Substitutions in a nanobody against Vibrio cystathionine beta-lyase

The target is cystathionine beta-lyase from Vibrio, possibly a single domain of it: MGRNWIFAEQKGREMRLDAEANAFKDSAPVAVTPPFFSHDATLQSYFNKGWKSVSLCEIRLHIGLTHIDEEQDLLSKIRRFRECLSQSLR

The starting nanobody, numbered sequentially along the chain, is: QVQLVESGGGSVQAGGSLRLSCAASGKTLSIGVMGWFRQAPGKEREGVAALFLFGVTTYYADSVKGRFTVSLDNAKNTVYLQMNSLKPEDTALYYCAAVITDYSGSSSGRSDLYWGQGTQVTVSA

Predicted structure:
Amino acid sequence: MGRNWIFAEQKGREMRLDAEANAFKDSAPVAVTPPFFSHDATLQSYFNKGWKSVSLCEIRLHIGLTHIDEEQDLLSKIRRFRECLSQSLR
Amino acid sequence: QVQLVESGGGSVQAGGSLRLSCAASGKTLSIGVMGWFRQAPGKEREGVAALFLFGVTTYYADSVKGRFTVSLDNAKNTVYLQMNSLKPEDTALYYCAAVITDYSGSSSGRSDLYWGQGTQVTVSA
Repeated sequence: MGRNWIFAEQKGREMRLDAEANAFKDSAPVAVTPPFFSHDATLQSYFNKGWKSVSLCEIRLHIGLTHIDEEQDLLSKIRRFRECLSQSLR
Repeated sequence: QVQLVESGGGSVQAGGSLRLSCAASGKTLSIGVMGWFRQAPGKEREGVAALFLFGVTTYYADSVKGRFTVSLDNAKNTVYLQMNSLKPEDTALYYCAAVITDYSGSSSGRSDLYWGQGTQVTVSA
């Protein structure tokens, strides 16, 4: 079931961004260690990969999108999000 | 190969409702954002609504706030636009765009912006 592995990785990314947004709101640190997700070691491993893969660029966009700047149009916001995900050498 | 397929367009009378769907097809996908745009003849393209899936943040154009709702079905990789209290000025070609990471290749995946073909919405007085 390859879909289960991708789902676990996606959940890791989602939970990381949620944790960073909540920590930003509360002025608190985010734990370095990925949280428990599954008793299945393979699923936990993919979850951990997703958690660790979230970049500072993505975090800043997520937190900024939570407090959306009304001066930017929708397409510009989407393009910045894509650019953030596509940058691997910066 | 990732494709976006819109459906649900059609003709309705003012005050009516329609629900548009945008489905991402392909294996091993992660959707970061899906948005809806529209363009009426002789007018510039307009952003309508979007869902940024990481953190569940929504966007709505002022002209549709309170009437349109965007939602997601994660299991189907499908985003919906529920359009209520439709007005003739909502008449346009509606199309979706999404930033999608395709994991079918390398373990890192590739992220890109994809566009659908559009679905016509016509609202008569």

All structures and effects on binding described here are inferred by computation, not observed.

Candidate 1. With S111A, the modelled complex seems about as tightly bound. In the binder's CDR3, Ser111 rests against target Leu85. Alanine keeps that contact and adds a backbone hydrogen bond to target Arg82, while binder Val99 loses touch with target Phe81. The hydroxyl appears dispensable in this pose, and the starting design remains the running best.

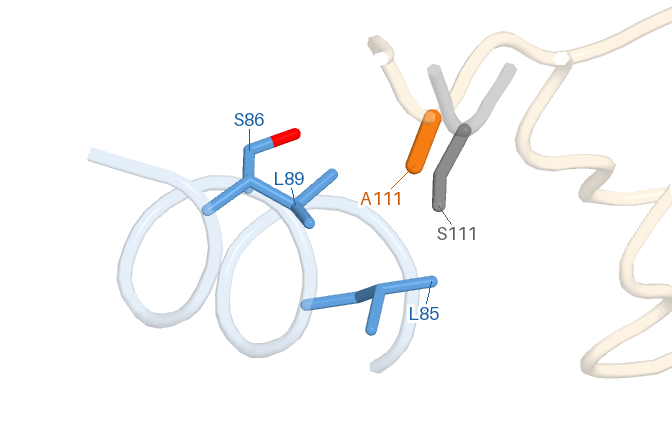
S111A near target Leu85, Ser86 and Leu89, with the old side chain in gray, the new one in orange and target residues in blue. Throughout, dashed lines are the polar contacts of just the one model drawn; the text counts only contacts that most of the models share.

Candidate 2. As a result of G32L/F52V/F54L, predicted affinity is gained. In CDR1, leucine packs on target Phe81, which Gly32 only grazed. In CDR2, Phe52 lay against target Leu65, Leu74, Lys77 and Ile78, whereas valine meets Leu61. Phe54 touched target Glu14 and Phe81, whereas leucine just brushes Arg13 and Glu58. Binder Tyr59 gains target Leu65, and binder Phe37 loses target Ile78. Smaller CDR2 side chains may fit the helices more easily, but no single change can be credited. All three are carried forward.

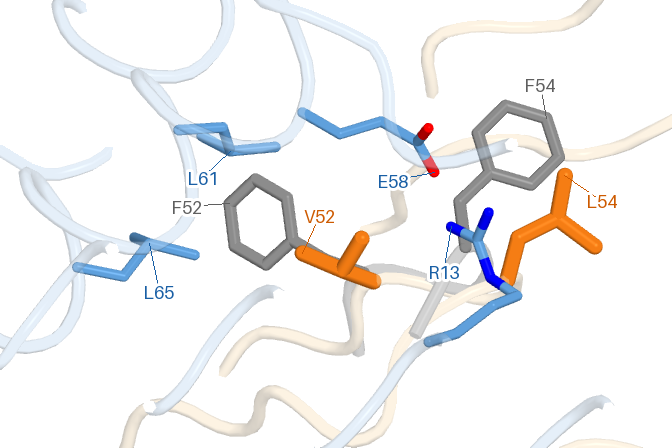
F52V and F54L near target Arg13, Glu58, Leu61 and Leu65, with the old binder laid onto the new pose.

Candidate 3. The V99T/L113A variant gives a large loss in predicted affinity. In CDR3, Val99 packs against target Phe81 and Arg82, and Leu113 lightly touches target Leu75, Ile78, Arg79 and Arg82. The variant has no reliable placement on the target. Both changes remove nonpolar surface near a hydrophobic patch, so either could be responsible.

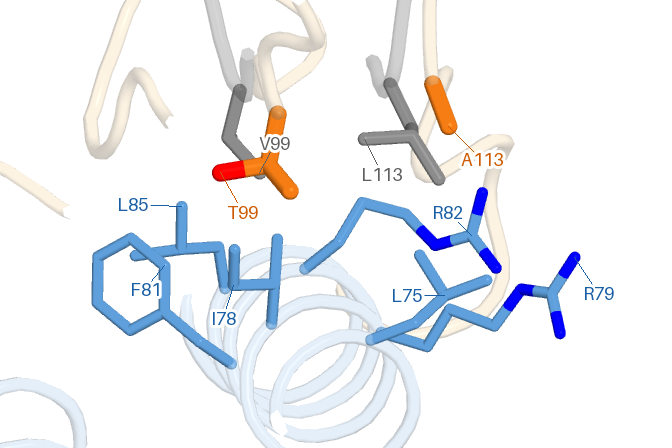
V99T/L113A laid onto the earlier pose, near target Leu75, Ile78, Arg79, Phe81, Arg82 and Leu85.

Candidate 4. Predicted affinity for the T57W/V99P variant goes down sharply. In CDR2, Thr57 hydrogen-bonds to target His62 and packs against it and Leu65, while binder Val99 lies on target Phe81 and Arg82. No dependable pose emerges. Tryptophan may be too bulky, or proline may distort the base of CDR3, and the pair is not kept.

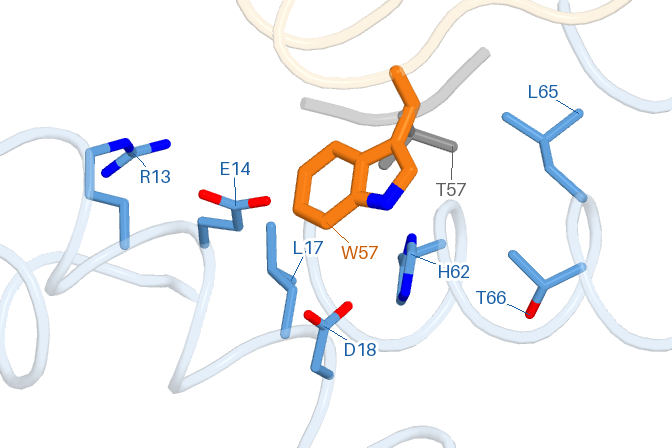
T57W near target Arg13, Glu14, Leu17, Asp18, His62, Leu65 and Thr66.

Candidate 5. Following L113V, computed affinity decreases steeply relative to the running best. Binder Leu113 only skims target Leu75, Ile78, Arg79 and Arg82, so its contacts do little to explain why the valine variant cannot be placed with confidence. A shorter, beta-branched side chain may alter the shape of CDR3. Leucine stays.

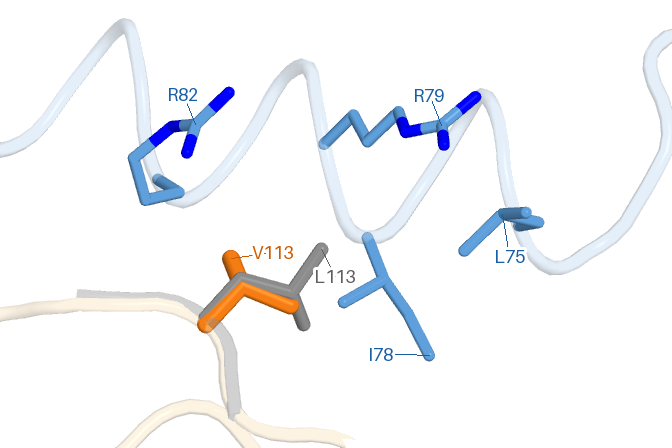
L113V laid onto the earlier pose, near target Leu75, Ile78, Arg79 and Arg82.

Candidate 6. Predicted binding with G35I worsens greatly. Gly35, at the end of the binder's CDR1, makes marginal contact with target Ile78, and the isoleucine variant finds no convincing pose. The present arrangement may leave too little room for a branched side chain, and the running best is unchanged.

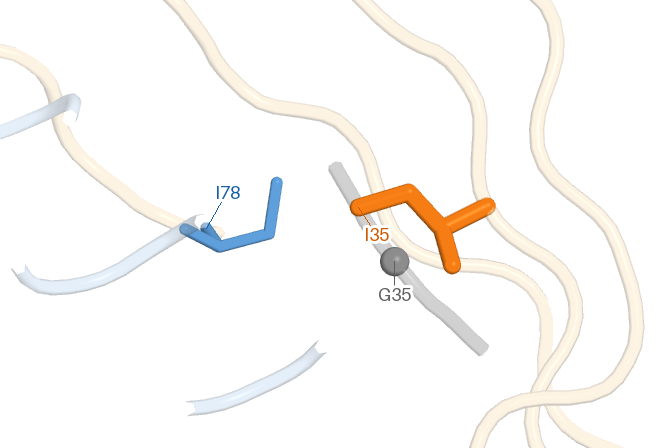
G35I near target Ile78.

Candidate 7. With L32Y, the modelled complex seems roughly as tightly bound. Binder Leu32 packs against target Phe81, and tyrosine keeps this contact while also reaching Leu85. The position appears to accept either an aliphatic or an aromatic side chain, and the extra reach brings no evident benefit. Leucine is retained.

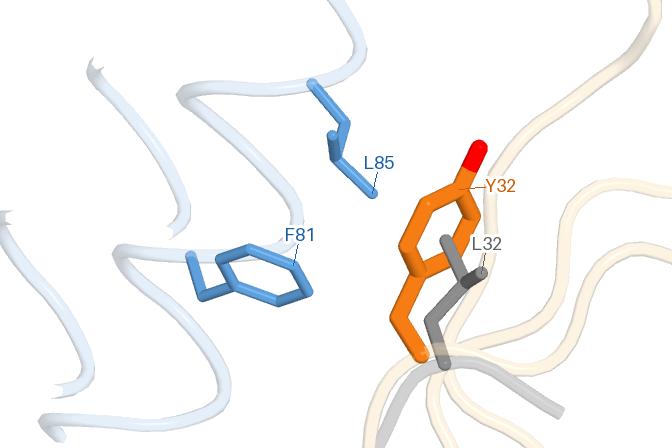
L32Y near target Phe81 and Leu85.

Candidate 8. As a result of T28N/A50S, the binder is predicted to gain affinity. In CDR1, Thr28 had no consistent target contact, whereas asparagine packs on target Ile6. In CDR2, serine lies against target Leu74 as Ala50 did. The pose also shifts: binder Val33 and Val52 meet target Leu65, and binder Leu54 meets target Glu14. Binder Leu32 leaves target Phe81, and binder Val33 leaves both Ile78 and Phe81. The gain may reflect this reseating and cannot be assigned to either substitution. The pair enters the running best.

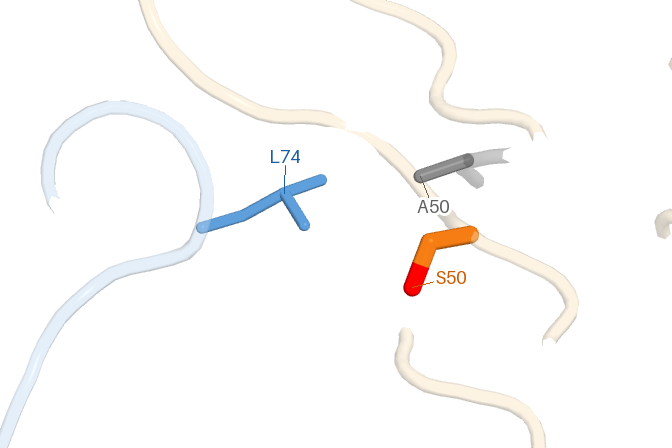
A50S near target Leu74.

Candidate 9. The S30N/L54N/L113Y variant shows a large predicted loss of affinity. In the shifted pose, binder Ser30 touches target Gln10, binder Leu54 packs among target Glu14, Leu17, Asp18 and His62, and binder Leu113 sits on target Ile78, Phe81 and Arg82. The variant yields no trustworthy complex. A polar amide at 54 or a bulky ring at 113 could spoil the leucine packing, though the three effects are not separable.

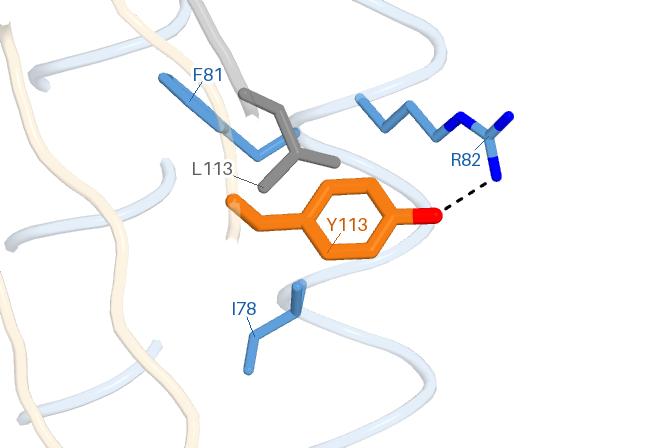
L113Y near target Ile78, Phe81 and Arg82.

Candidate 10. Predicted affinity for the S50D variant goes down markedly. Like binder Ser50, aspartate packs on target Leu74, and it adds a hydrogen bond to that residue's backbone, along with packing and a salt bridge to target Lys77. Binder Tyr59 gains target Glu71, Gln72 and Asp73. However, binder Leu54 loses target Glu14 and Asp18, and binder Thr57 loses target Thr66. These losses, together with the cost of burying a charge beside a leucine, may outweigh the new bonds. Serine stays.

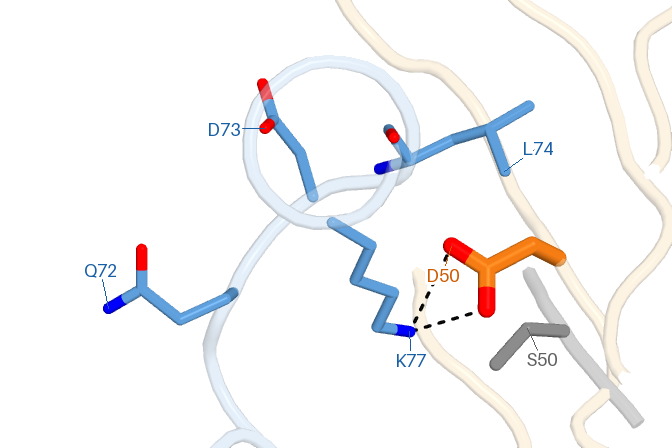
S50D near target Gln72, Asp73, Leu74 and Lys77.

Candidate 11. Following G35I, now made in the T28N/A50S background, computed affinity increases over the running best. Binder Gly35 only grazes target Leu74, whereas isoleucine packs against both Leu74 and Ile78. The same substitution fared very poorly in candidate 6, which suggests that the shifted pose leaves a hydrophobic gap that isoleucine can fill. It is carried forward.

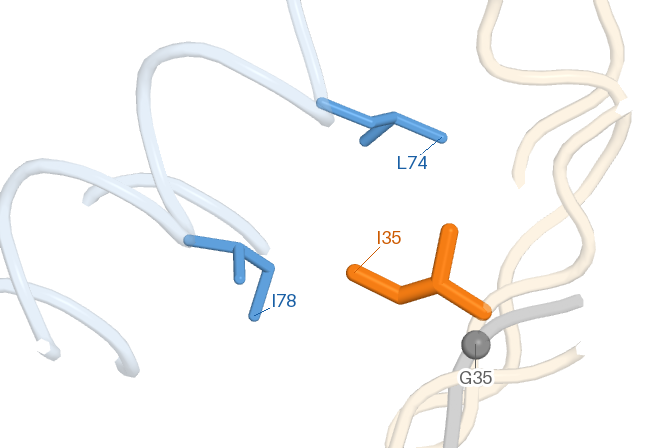
G35I near target Leu74 and Ile78.

Candidate 12. Predicted binding with V99D worsens severely. Binder Val99 now packs against target Leu61 and Phe81, and the aspartate variant has no credible pose. A carboxylate is probably costly to bury among these nonpolar side chains. The losses with threonine and proline are consistent with a preference for valine, though each came with another substitution.

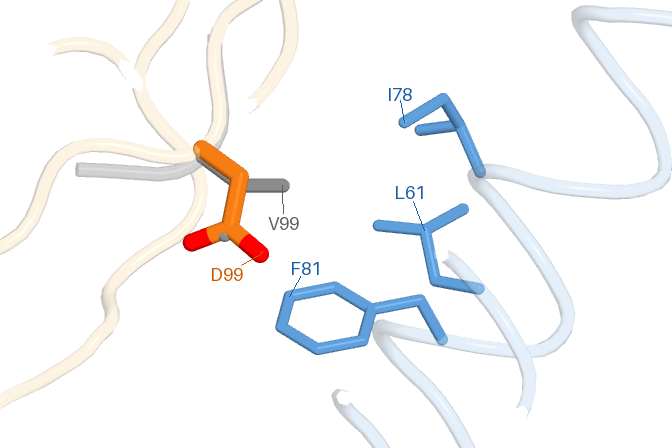
V99D laid onto the earlier pose, near target Leu61, Ile78 and Phe81.

Candidate 13. With Y103R/S111N, the modelled complex seems far more loosely bound. In CDR3, Tyr103 lies along target Ile6, Glu9, Gln10 and Arg13 and hydrogen-bonds to Arg13. Binder Ser111 now hydrogen-bonds to target Arg13 and Glu58 and packs against the latter. The variant cannot be positioned reliably. The new arginine may repel target Arg13, or asparagine may be too large for the serine's site, and neither is kept.

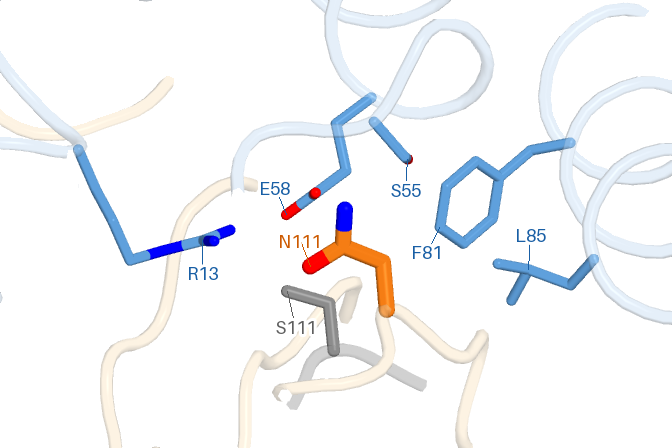
S111N laid onto the earlier pose, near target Arg13, Ser55, Glu58, Phe81 and Leu85.

Candidate 14. As a result of Y103T, much predicted affinity is lost, and no settled pose remains. Threonine has a hydroxyl but is probably too short to reproduce either the packing of binder Tyr103 along the target helix from Ile6 to Arg13 or its hydrogen bond. Made alone, this substitution points to a need for tyrosine's ring and reach.

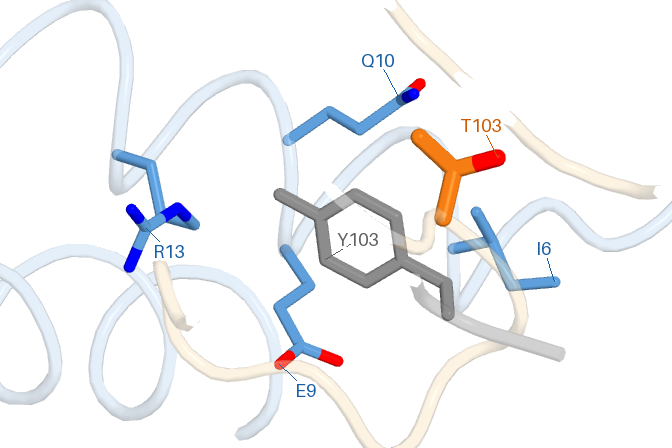
Y103T laid onto the earlier pose, near target Ile6, Glu9, Gln10 and Arg13.

Candidate 15. The G109L/S111D variant brings a large drop in predicted affinity. In CDR3, the backbone of Gly109 hydrogen-bonds to target Glu9, and Ser111 links target Arg13 and Glu58. The variant's placement is unresolved. Leucine may disfavor a loop shape that glycine allows, and aspartate would put a negative charge beside target Glu58. Either could account for the result.

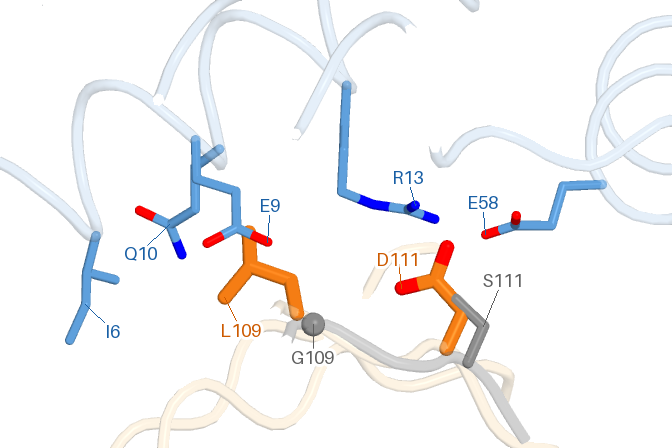
G109L/S111D laid onto the earlier pose, near target Ile6, Glu9, Gln10, Arg13 and Glu58.

Candidate 16. Predicted affinity for the S111E variant goes down steeply, again without a reliable pose. The hydroxyl of binder Ser111 can both donate and accept hydrogen bonds, which suits its place between target Arg13 and Glu58. Glutamate could pair with the arginine, but it is longer and would likely repel Glu58. A preference for a small, neutral residue fits every variant here, including alanine in the starting pose.

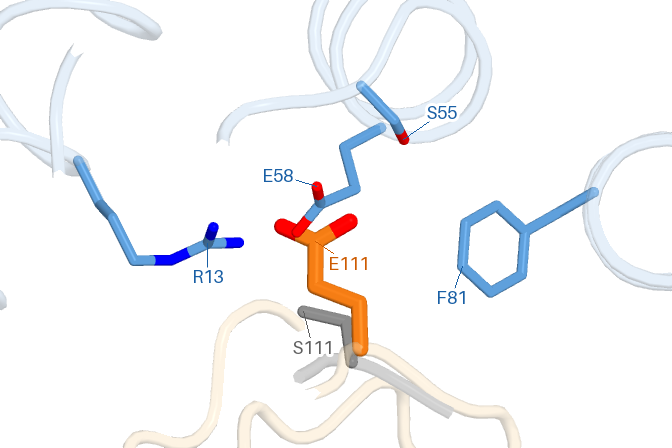
S111E laid onto the earlier pose, near target Arg13, Ser55, Glu58 and Phe81.

Candidate 17. Following S50A/V52F/L54F, which restores the starting CDR2, computed affinity decreases greatly relative to the running best. Binder Ser50 packs on target Leu74, which alanine hardly reaches. At binder position 52, phenylalanine exchanges valine's contacts with target Leu65 and Thr66 for Leu61, Leu65 and Ile78. At 54, it exchanges leucine's contacts with target Glu14, Leu17 and His62 for Leu17, Glu58, Leu61 and Phe81.

The pose shifts as well. Binder Val33 moves from target Leu65 to Phe81, binder Ser111 gains target Leu85, and binder Asp112 forms a salt bridge with target Arg82. Binder Asn28 and Ser30 lose target Ile6 and Gln10. The rings may force a less favorable seating, although their effect is not separated from that of S50A.

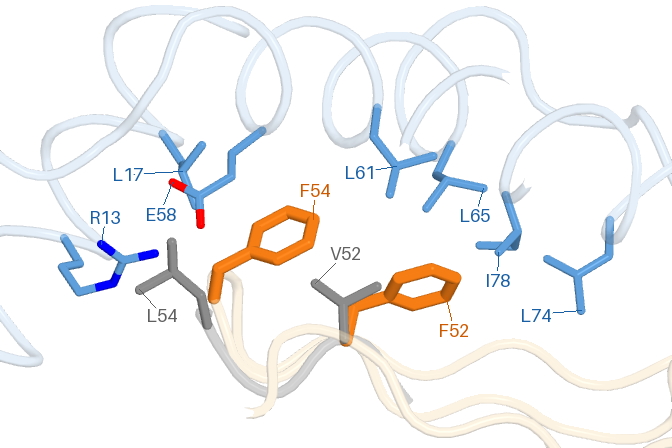
V52F and L54F near target Arg13, Leu17, Glu58, Leu61, Leu65, Leu74 and Ile78, with the old binder laid onto the new pose.

The best design overall is candidate 11, which carries T28N/G32L/G35I/A50S/F52V/F54L. It is predicted to bind far better than the starting nanobody, with moderate confidence in the modelled interface.

Its sequence is: QVQLVESGGGSVQAGGSLRLSCAASGKNLSILVMIWFRQAPGKEREGVASLVLLGVTTYYADSVKGRFTVSLDNAKNTVYLQMNSLKPEDTALYYCAAVITDYSGSSSGRSDLYWGQGTQVTVSA

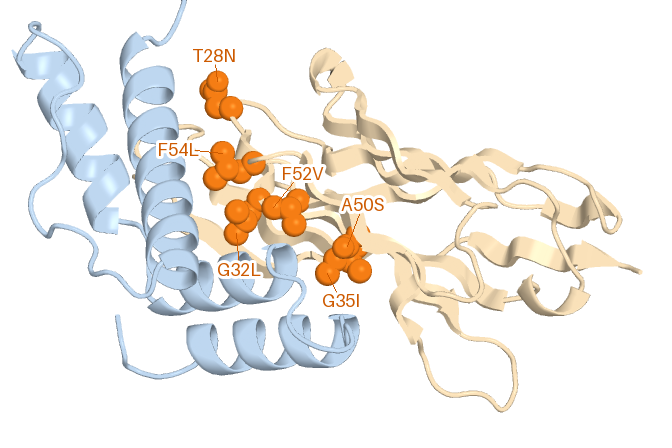
The whole final complex, with the target in pale blue, the binder in pale orange and side chains that differ from the start as orange spheres.

On this largely helical target, the predictions favor nonpolar side chains over the patch formed by Leu61, Leu65, Leu74, Leu75, Ile78 and Phe81. The binder supplies Val33, Ile35, Val52, Val99 and Leu113, supported by framework Phe37 and Trp115. Single substitutions support valine at 99, leucine at 113 and, only in the shifted pose, isoleucine at 35. In CDR2, the favored combination is a small neutral residue at 50 with aliphatic residues at 52 and 54, the last facing target Glu14, Leu17 and His62.

At the more polar region around target Glu9, Arg13 and Glu58, the predictions favor binder Tyr103 for packing and hydrogen bonding and a small neutral residue such as serine at 111. Binder Thr101 and the Gly109 backbone also form hydrogen bonds there, though neither is tested alone. The predictions disfavor acidic side chains at binder positions 50, 99 and 111, shorter ones at 103 and 113, and a return to the phenylalanine-bearing CDR2, even where such changes add new contacts.